Tuning a nanobody against bacterial PncC

The target is the bacterial nicotinamide-nucleotide amidohydrolase PncC: MKSLVPKIADALLARRWTLATAESCTGGMIGAALTDLSGSSAWYLGGVIAYANSVKMKLLHVLEATLDAHGAVSPETARAMAQGIAQAVGADCAIAVTGIAGPTGGTPEKPVGLVYIATTTPTGINVQAYHFDGSRAAIRSTATRAACQQLLDHLHSPPATT

The starting nanobody is: QVQLQESGGGLVQAGGSLRLSCTVSGRLDDDDDLGWFRQAAGKGREFVAAMEWDGDVTYHTDSVKGRFTISKDSAKNTMYLQMNSLKPEDTAVYYCAHGRFVYRLSDPEEYKNWGQGTQVTVSS

Residues are numbered sequentially along each chain, without an antibody numbering scheme. All structures and binding effects here are computed, and only experiments could confirm them.

The nanobody sits across the target's N-terminus and residues 130 to 146. In CDR1, D30 and D31 hydrogen-bond to the N-terminal residues. D33, along with E52 of CDR2, forms salt bridges to the target's helical R145, while V57 and Y59 rest on target A137, A138 and G134. In CDR3, F101 touches target L4, Y103 lies against Y130, F132, T142 and A146, R104 meets H131, and L105 and S106 hydrogen-bond to D133. This design is the first lead, and every mutation is in the nanobody.

What happens with D33->S and R104->K?

Prediction: The effect is negative. The mutant has no reliable pose, so its contacts cannot be read. Serine lacks the charge that pairs D33 with target R145, and lysine lacks the flat guanidinium group of the arginine lying against H131. Either could matter.

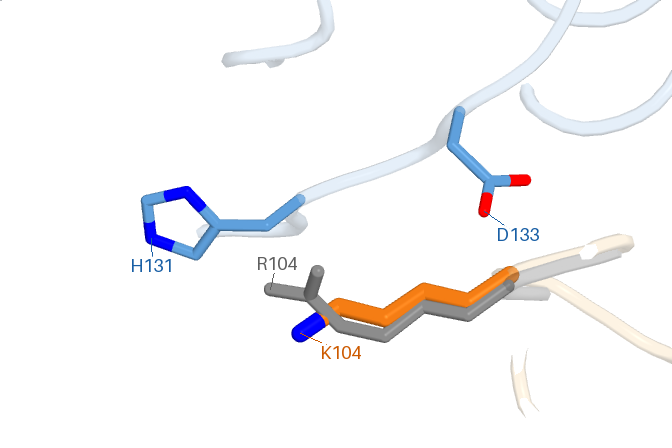
R104->K near target H131 and D133, with the old side chain gray, the new one orange and target residues blue. These views use one predicted model apiece and draw its polar contacts as dashes; the text goes by what most predictions agree on, which may be fewer bonds.

How does D30->K fare together with Y59->T?

Prediction: The effect is strongly negative, and no dependable pose emerges. Lysine puts a positive charge where D30 bonds to the backbone of target M1 and K2, and threonine is much shorter than the ring covering G134. Their shares of the loss are unknown.

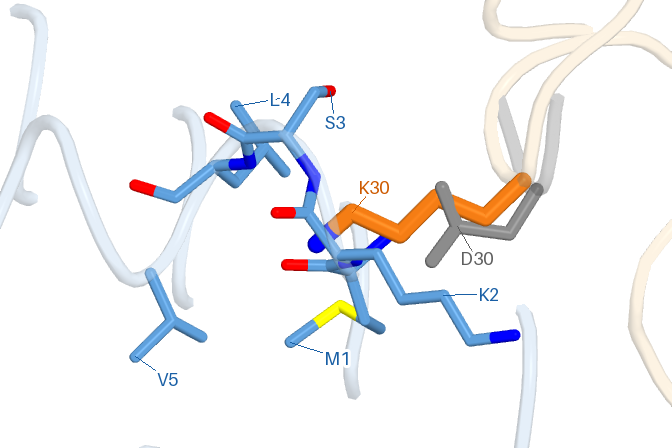
D30->K overlaid on the earlier pose, beside target M1, K2 and S3.

What about R104->S with S106->T, both in CDR3?

Prediction: A large negative effect follows, with the placement uncertain. Serine may not reach target H131 as arginine does. Threonine keeps the hydroxyl that S106 offers D133, but its added methyl could disturb the fit.

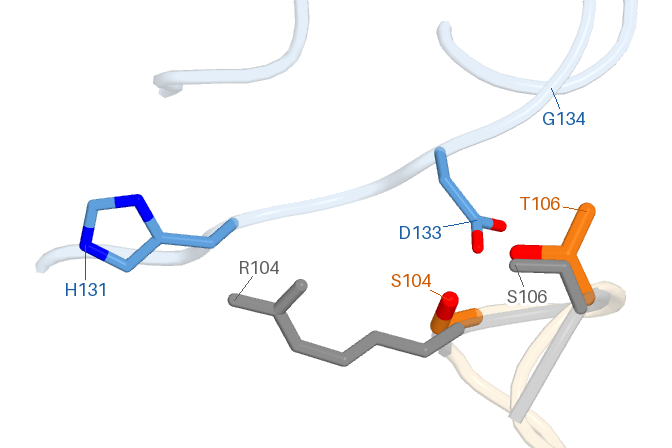
R104->S and S106->T overlaid on the earlier pose, near target H131 and D133.

What do Y103->W and R104->Y do?

Prediction: They have a strongly negative effect and leave no trustworthy pose. Tryptophan may be too large for Y103's place among target Y130, F132, T142 and A146, or tyrosine may be a poor substitute for arginine against H131.

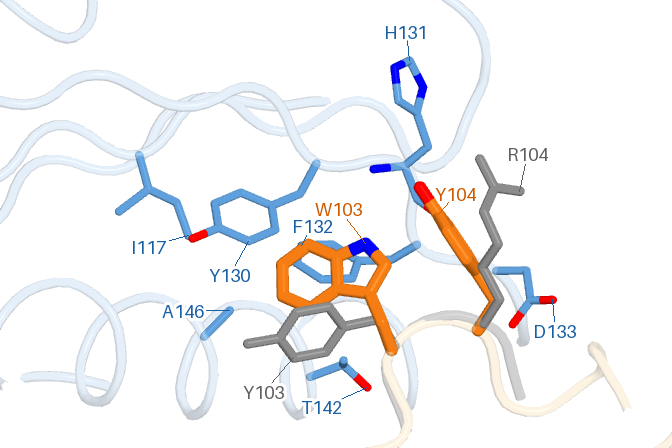
Y103->W and R104->Y overlaid on the earlier pose, near target Y130, H131 and F132.

What comes of D31->S alone?

Prediction: The effect is essentially neutral, and the lead stays. D31's hydrogen bonds to target M1 and S3 disappear, and serine only grazes S3 and R145. However, the nanobody's D30 picks up bonds to S3 and F101 reaches Q149, which may compensate.

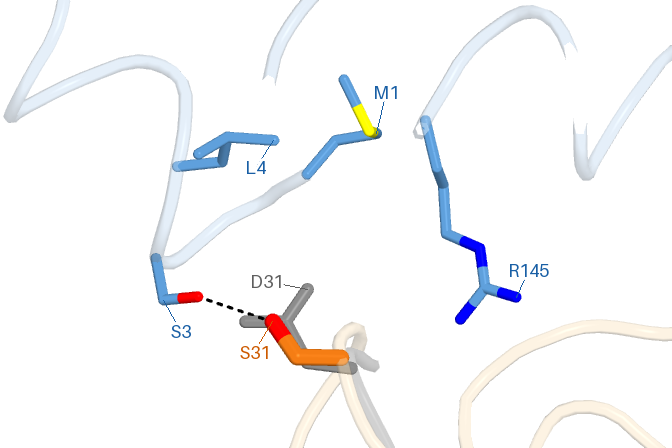
D31->S beside target M1, S3 and R145.

How does the design respond to L105->R?

Prediction: The effect is positive, and this mutant becomes the current lead. Arginine keeps leucine's backbone bond to target D133 and adds a hydrogen bond to T142, while F101 gains contact with Q149. These gains seem to outweigh placing a positive charge near target R145 and losing E52's packing against it.

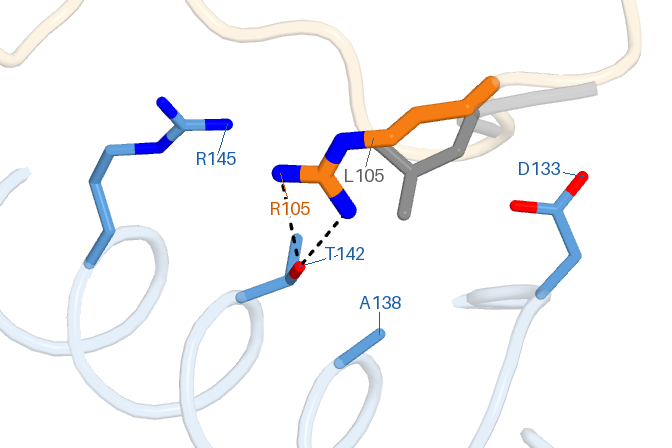
L105->R among target D133, T142 and R145.

What if D33->S is combined with R105->L?

Prediction: Here the effect is negative. Serine makes no lasting contact, so D33's salt bridge to target R145 is gone. Leucine gives up the bond to T142, and F101 leaves Q149. Because the previous gain is undone too, the cost of losing D33 is not isolated. The lead keeps R105.

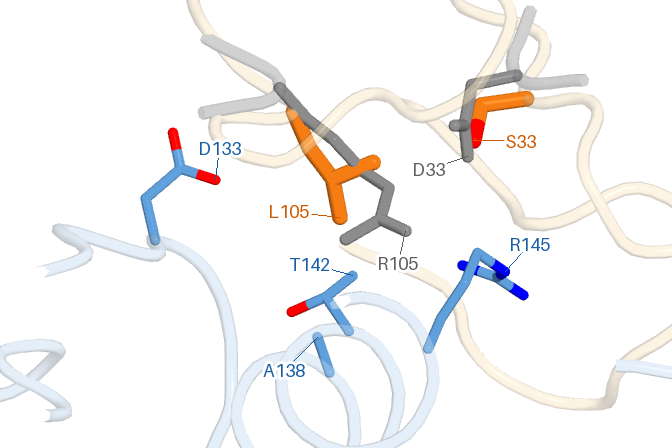
R105->L and D33->S near target D133, T142 and R145.

What does V102->W do?

Prediction: Its effect is strongly negative, with no credible pose. In the lead, V102 bonds to target R145 through its backbone. Tryptophan has the same backbone atoms, so its bulk presumably crowds the interface or reshapes CDR3.

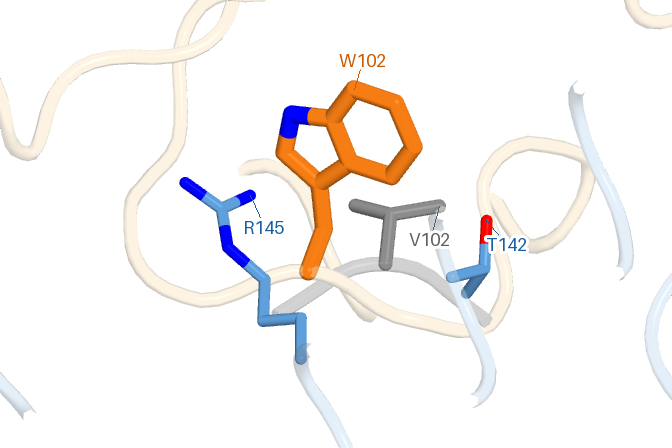
V102->W next to target T142 and R145.

How do Y103->I and R104->N compare with the current lead?

Prediction: The effect is heavily negative, and the pose is again uncertain. Isoleucine removes the aromatic ring lying against target Y130 and F132, while asparagine shortens the reach toward H131. The pair cannot tell us which matters more.

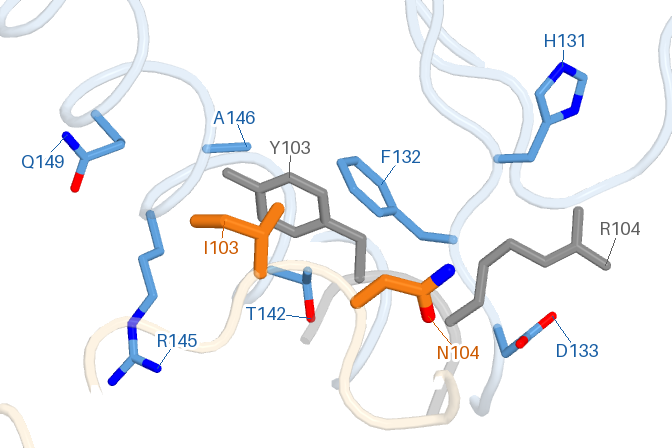
Y103->I and R104->N near target H131, F132 and T142.

What follows from F101->T?

Prediction: There is little change, so the lead keeps F101. Phenylalanine packs against target L4 and Q149, whereas threonine merely brushes R145 and Q149. The ring's contacts apparently contribute little overall.

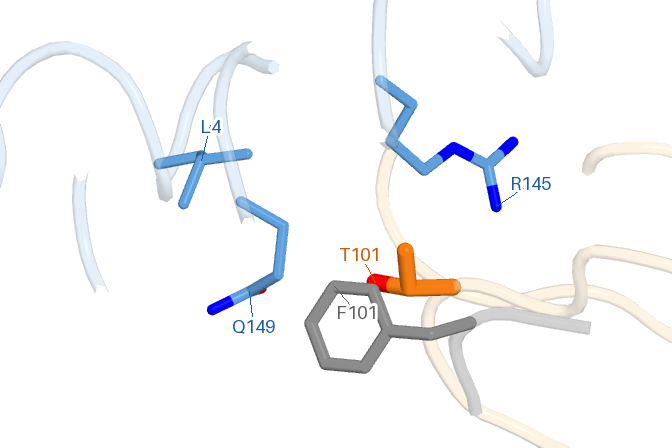
F101->T near target L4, R145 and Q149.

What is the effect of Y103->F?

Prediction: It is negative. The ring still meets target Y130, F132 and A146 but loses T142, and elsewhere a salt bridge between the nanobody's D54 and target K2 disappears. Only a hydroxyl has been removed, so that group may help seat the ring and, through it, the nanobody.

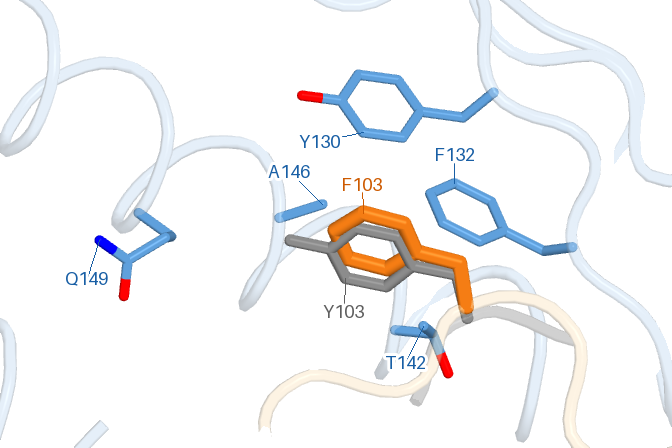
Y103->F among target Y130, F132, T142 and A146.

How does S106->H turn out?

Prediction: The effect is negative, and the mutant cannot be placed reliably. S106 bonds to target D133 through both backbone and side chain. Histidine can also donate a hydrogen bond, but its larger ring probably cannot match serine's short-range geometry.

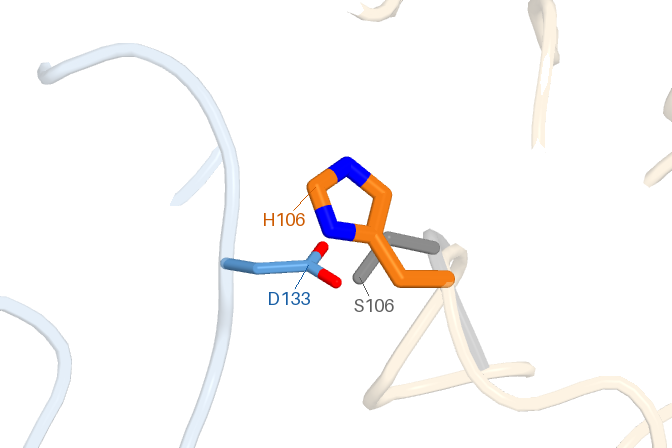
S106->H beside target D133.

What results from R100->E with F101->I?

Prediction: The effect is strongly positive, making this the current lead. R100 has no persistent target contact, and glutamate touches R145 only lightly. Isoleucine trades the ring's contacts with L4 and Q149 for packing against R145, which also gains packing from E52 and a backbone bond from D31. Swapping a positive charge for a negative one near R145 plausibly helps, as may the smaller side chain, but neither mutation is tested alone.

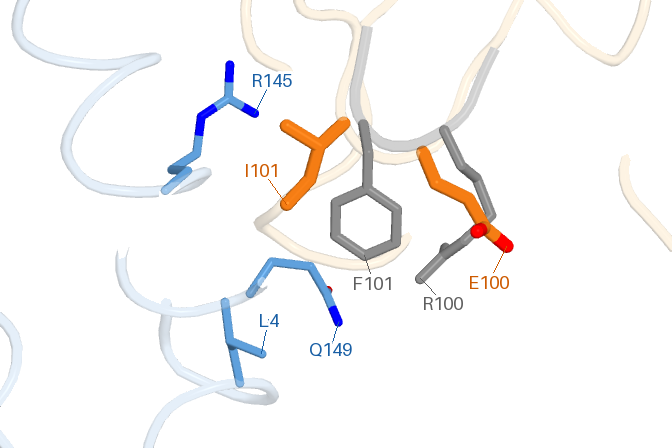
F101->I and R100->E near target L4, R145 and Q149.

What do D31->S and R105->L do in this background?

Prediction: Together they have a positive effect, and both are carried forward. Serine drops D31's bonds to target M1 and R145, but D30 takes over the backbone bond to R145, D29 settles against S3, and I101 reaches Q149. Leucine keeps the backbone bond to D133, giving up T142 while removing a like charge beside R145. Y103 loses contact with A146. Earlier, D31->S was neutral and arginine was preferred at 105, so these choices seem to depend on their neighbors.

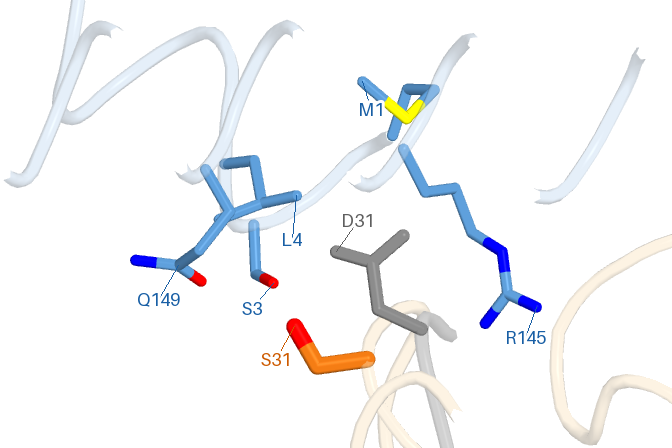
D31->S near target M1, S3, L4 and R145.

What happens with D54->E and I101->F?

Prediction: A large negative effect results. D54 only skims target K2, and glutamate makes no stable contact. Phenylalanine keeps R145 and exchanges Q149 for L4, while Y103 gains T142 and A146 and D29 stops packing against S3. The ring may shift the loops unfavorably, though these modest changes do not clearly explain so large a loss.

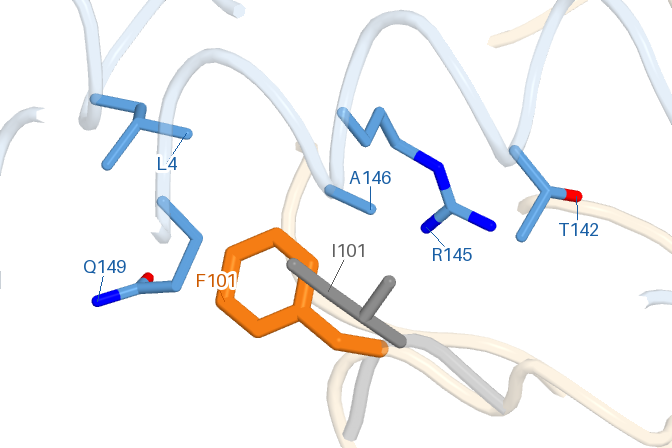
I101->F among target L4, R145 and Q149.

How does D30->Y fare?

Prediction: The effect is strongly negative. D30 bonds to the backbone of target M1, K2 and S3, to the S3 side chain and to R145. Tyrosine instead lies against S3, L4 and K7 and bonds to Q149. D29 also loses S3, and E52 loses its bond to S141. A compact carboxylate seems to suit the exposed backbone NH groups at the start of this helix better than a ring does.

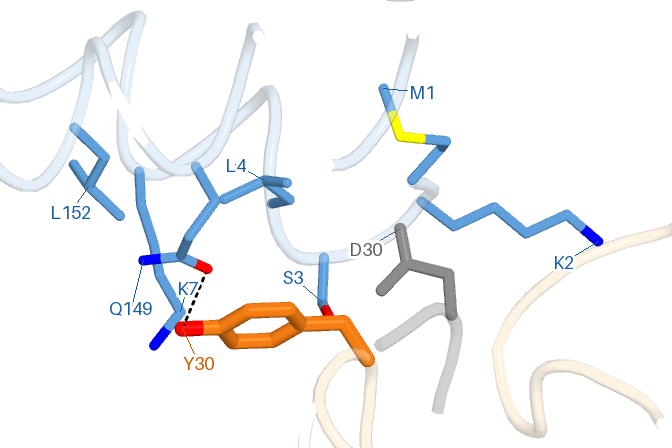
D30->Y near target M1, K2, S3, L4, K7 and Q149.

What do S106->Y and D107->I produce?

Prediction: Their effect is strongly negative. Tyrosine keeps the backbone bond to target D133 but replaces serine's side-chain bond with packing. Position 107 has no regular target contact before or after. Farther away, D29's packing on S3, D30's bond to R145 and I101's contact with Q149 are lost. Losing serine's bond may be responsible, but D107->I could also alter the loop.

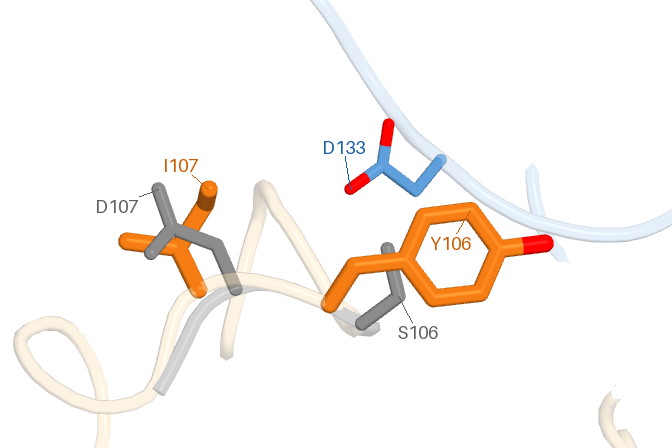
S106->Y and D107->I beside target D133.

The best design overall is the current lead, which differs from the start by D31->S, R100->E and F101->I, with leucine restored at 105. It is predicted to bind far better than the start, and its modelled interface is confident.

Its sequence is: QVQLQESGGGLVQAGGSLRLSCTVSGRLDDSDDLGWFRQAAGKGREFVAAMEWDGDVTYHTDSVKGRFTISKDSAKNTMYLQMNSLKPEDTAVYYCAHGEIVYRLSDPEEYKNWGQGTQVTVSS

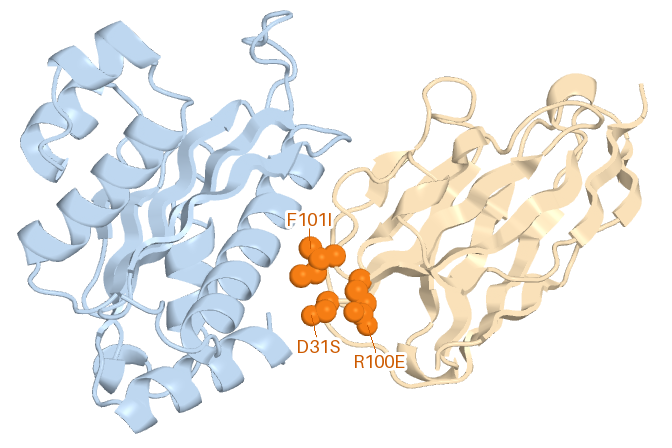
The final complex, with the target pale blue, the nanobody pale orange and side chains that differ from the start as orange spheres.

For this target, the predictions favor acidic side chains at the N-terminus and around R145. The nanobody's D30, helped by D29, holds the former, while D33 and E52 form salt bridges to the latter. Nearby, they favor E100 and I101 as a pair. They also favor tyrosine at 103 against target Y130 and F132, and a small serine at 106 that joins the CDR3 backbone in bonding to D133. R104, V57 and Y59 complete the contact surface, though none is tested alone. Position 31 accepts serine, and the preference at 105 appears to depend on context.

The predictions argue against bulky rings at 30, 102 and 106, against removing Y103's hydroxyl and, less certainly, against replacing D33 or R104.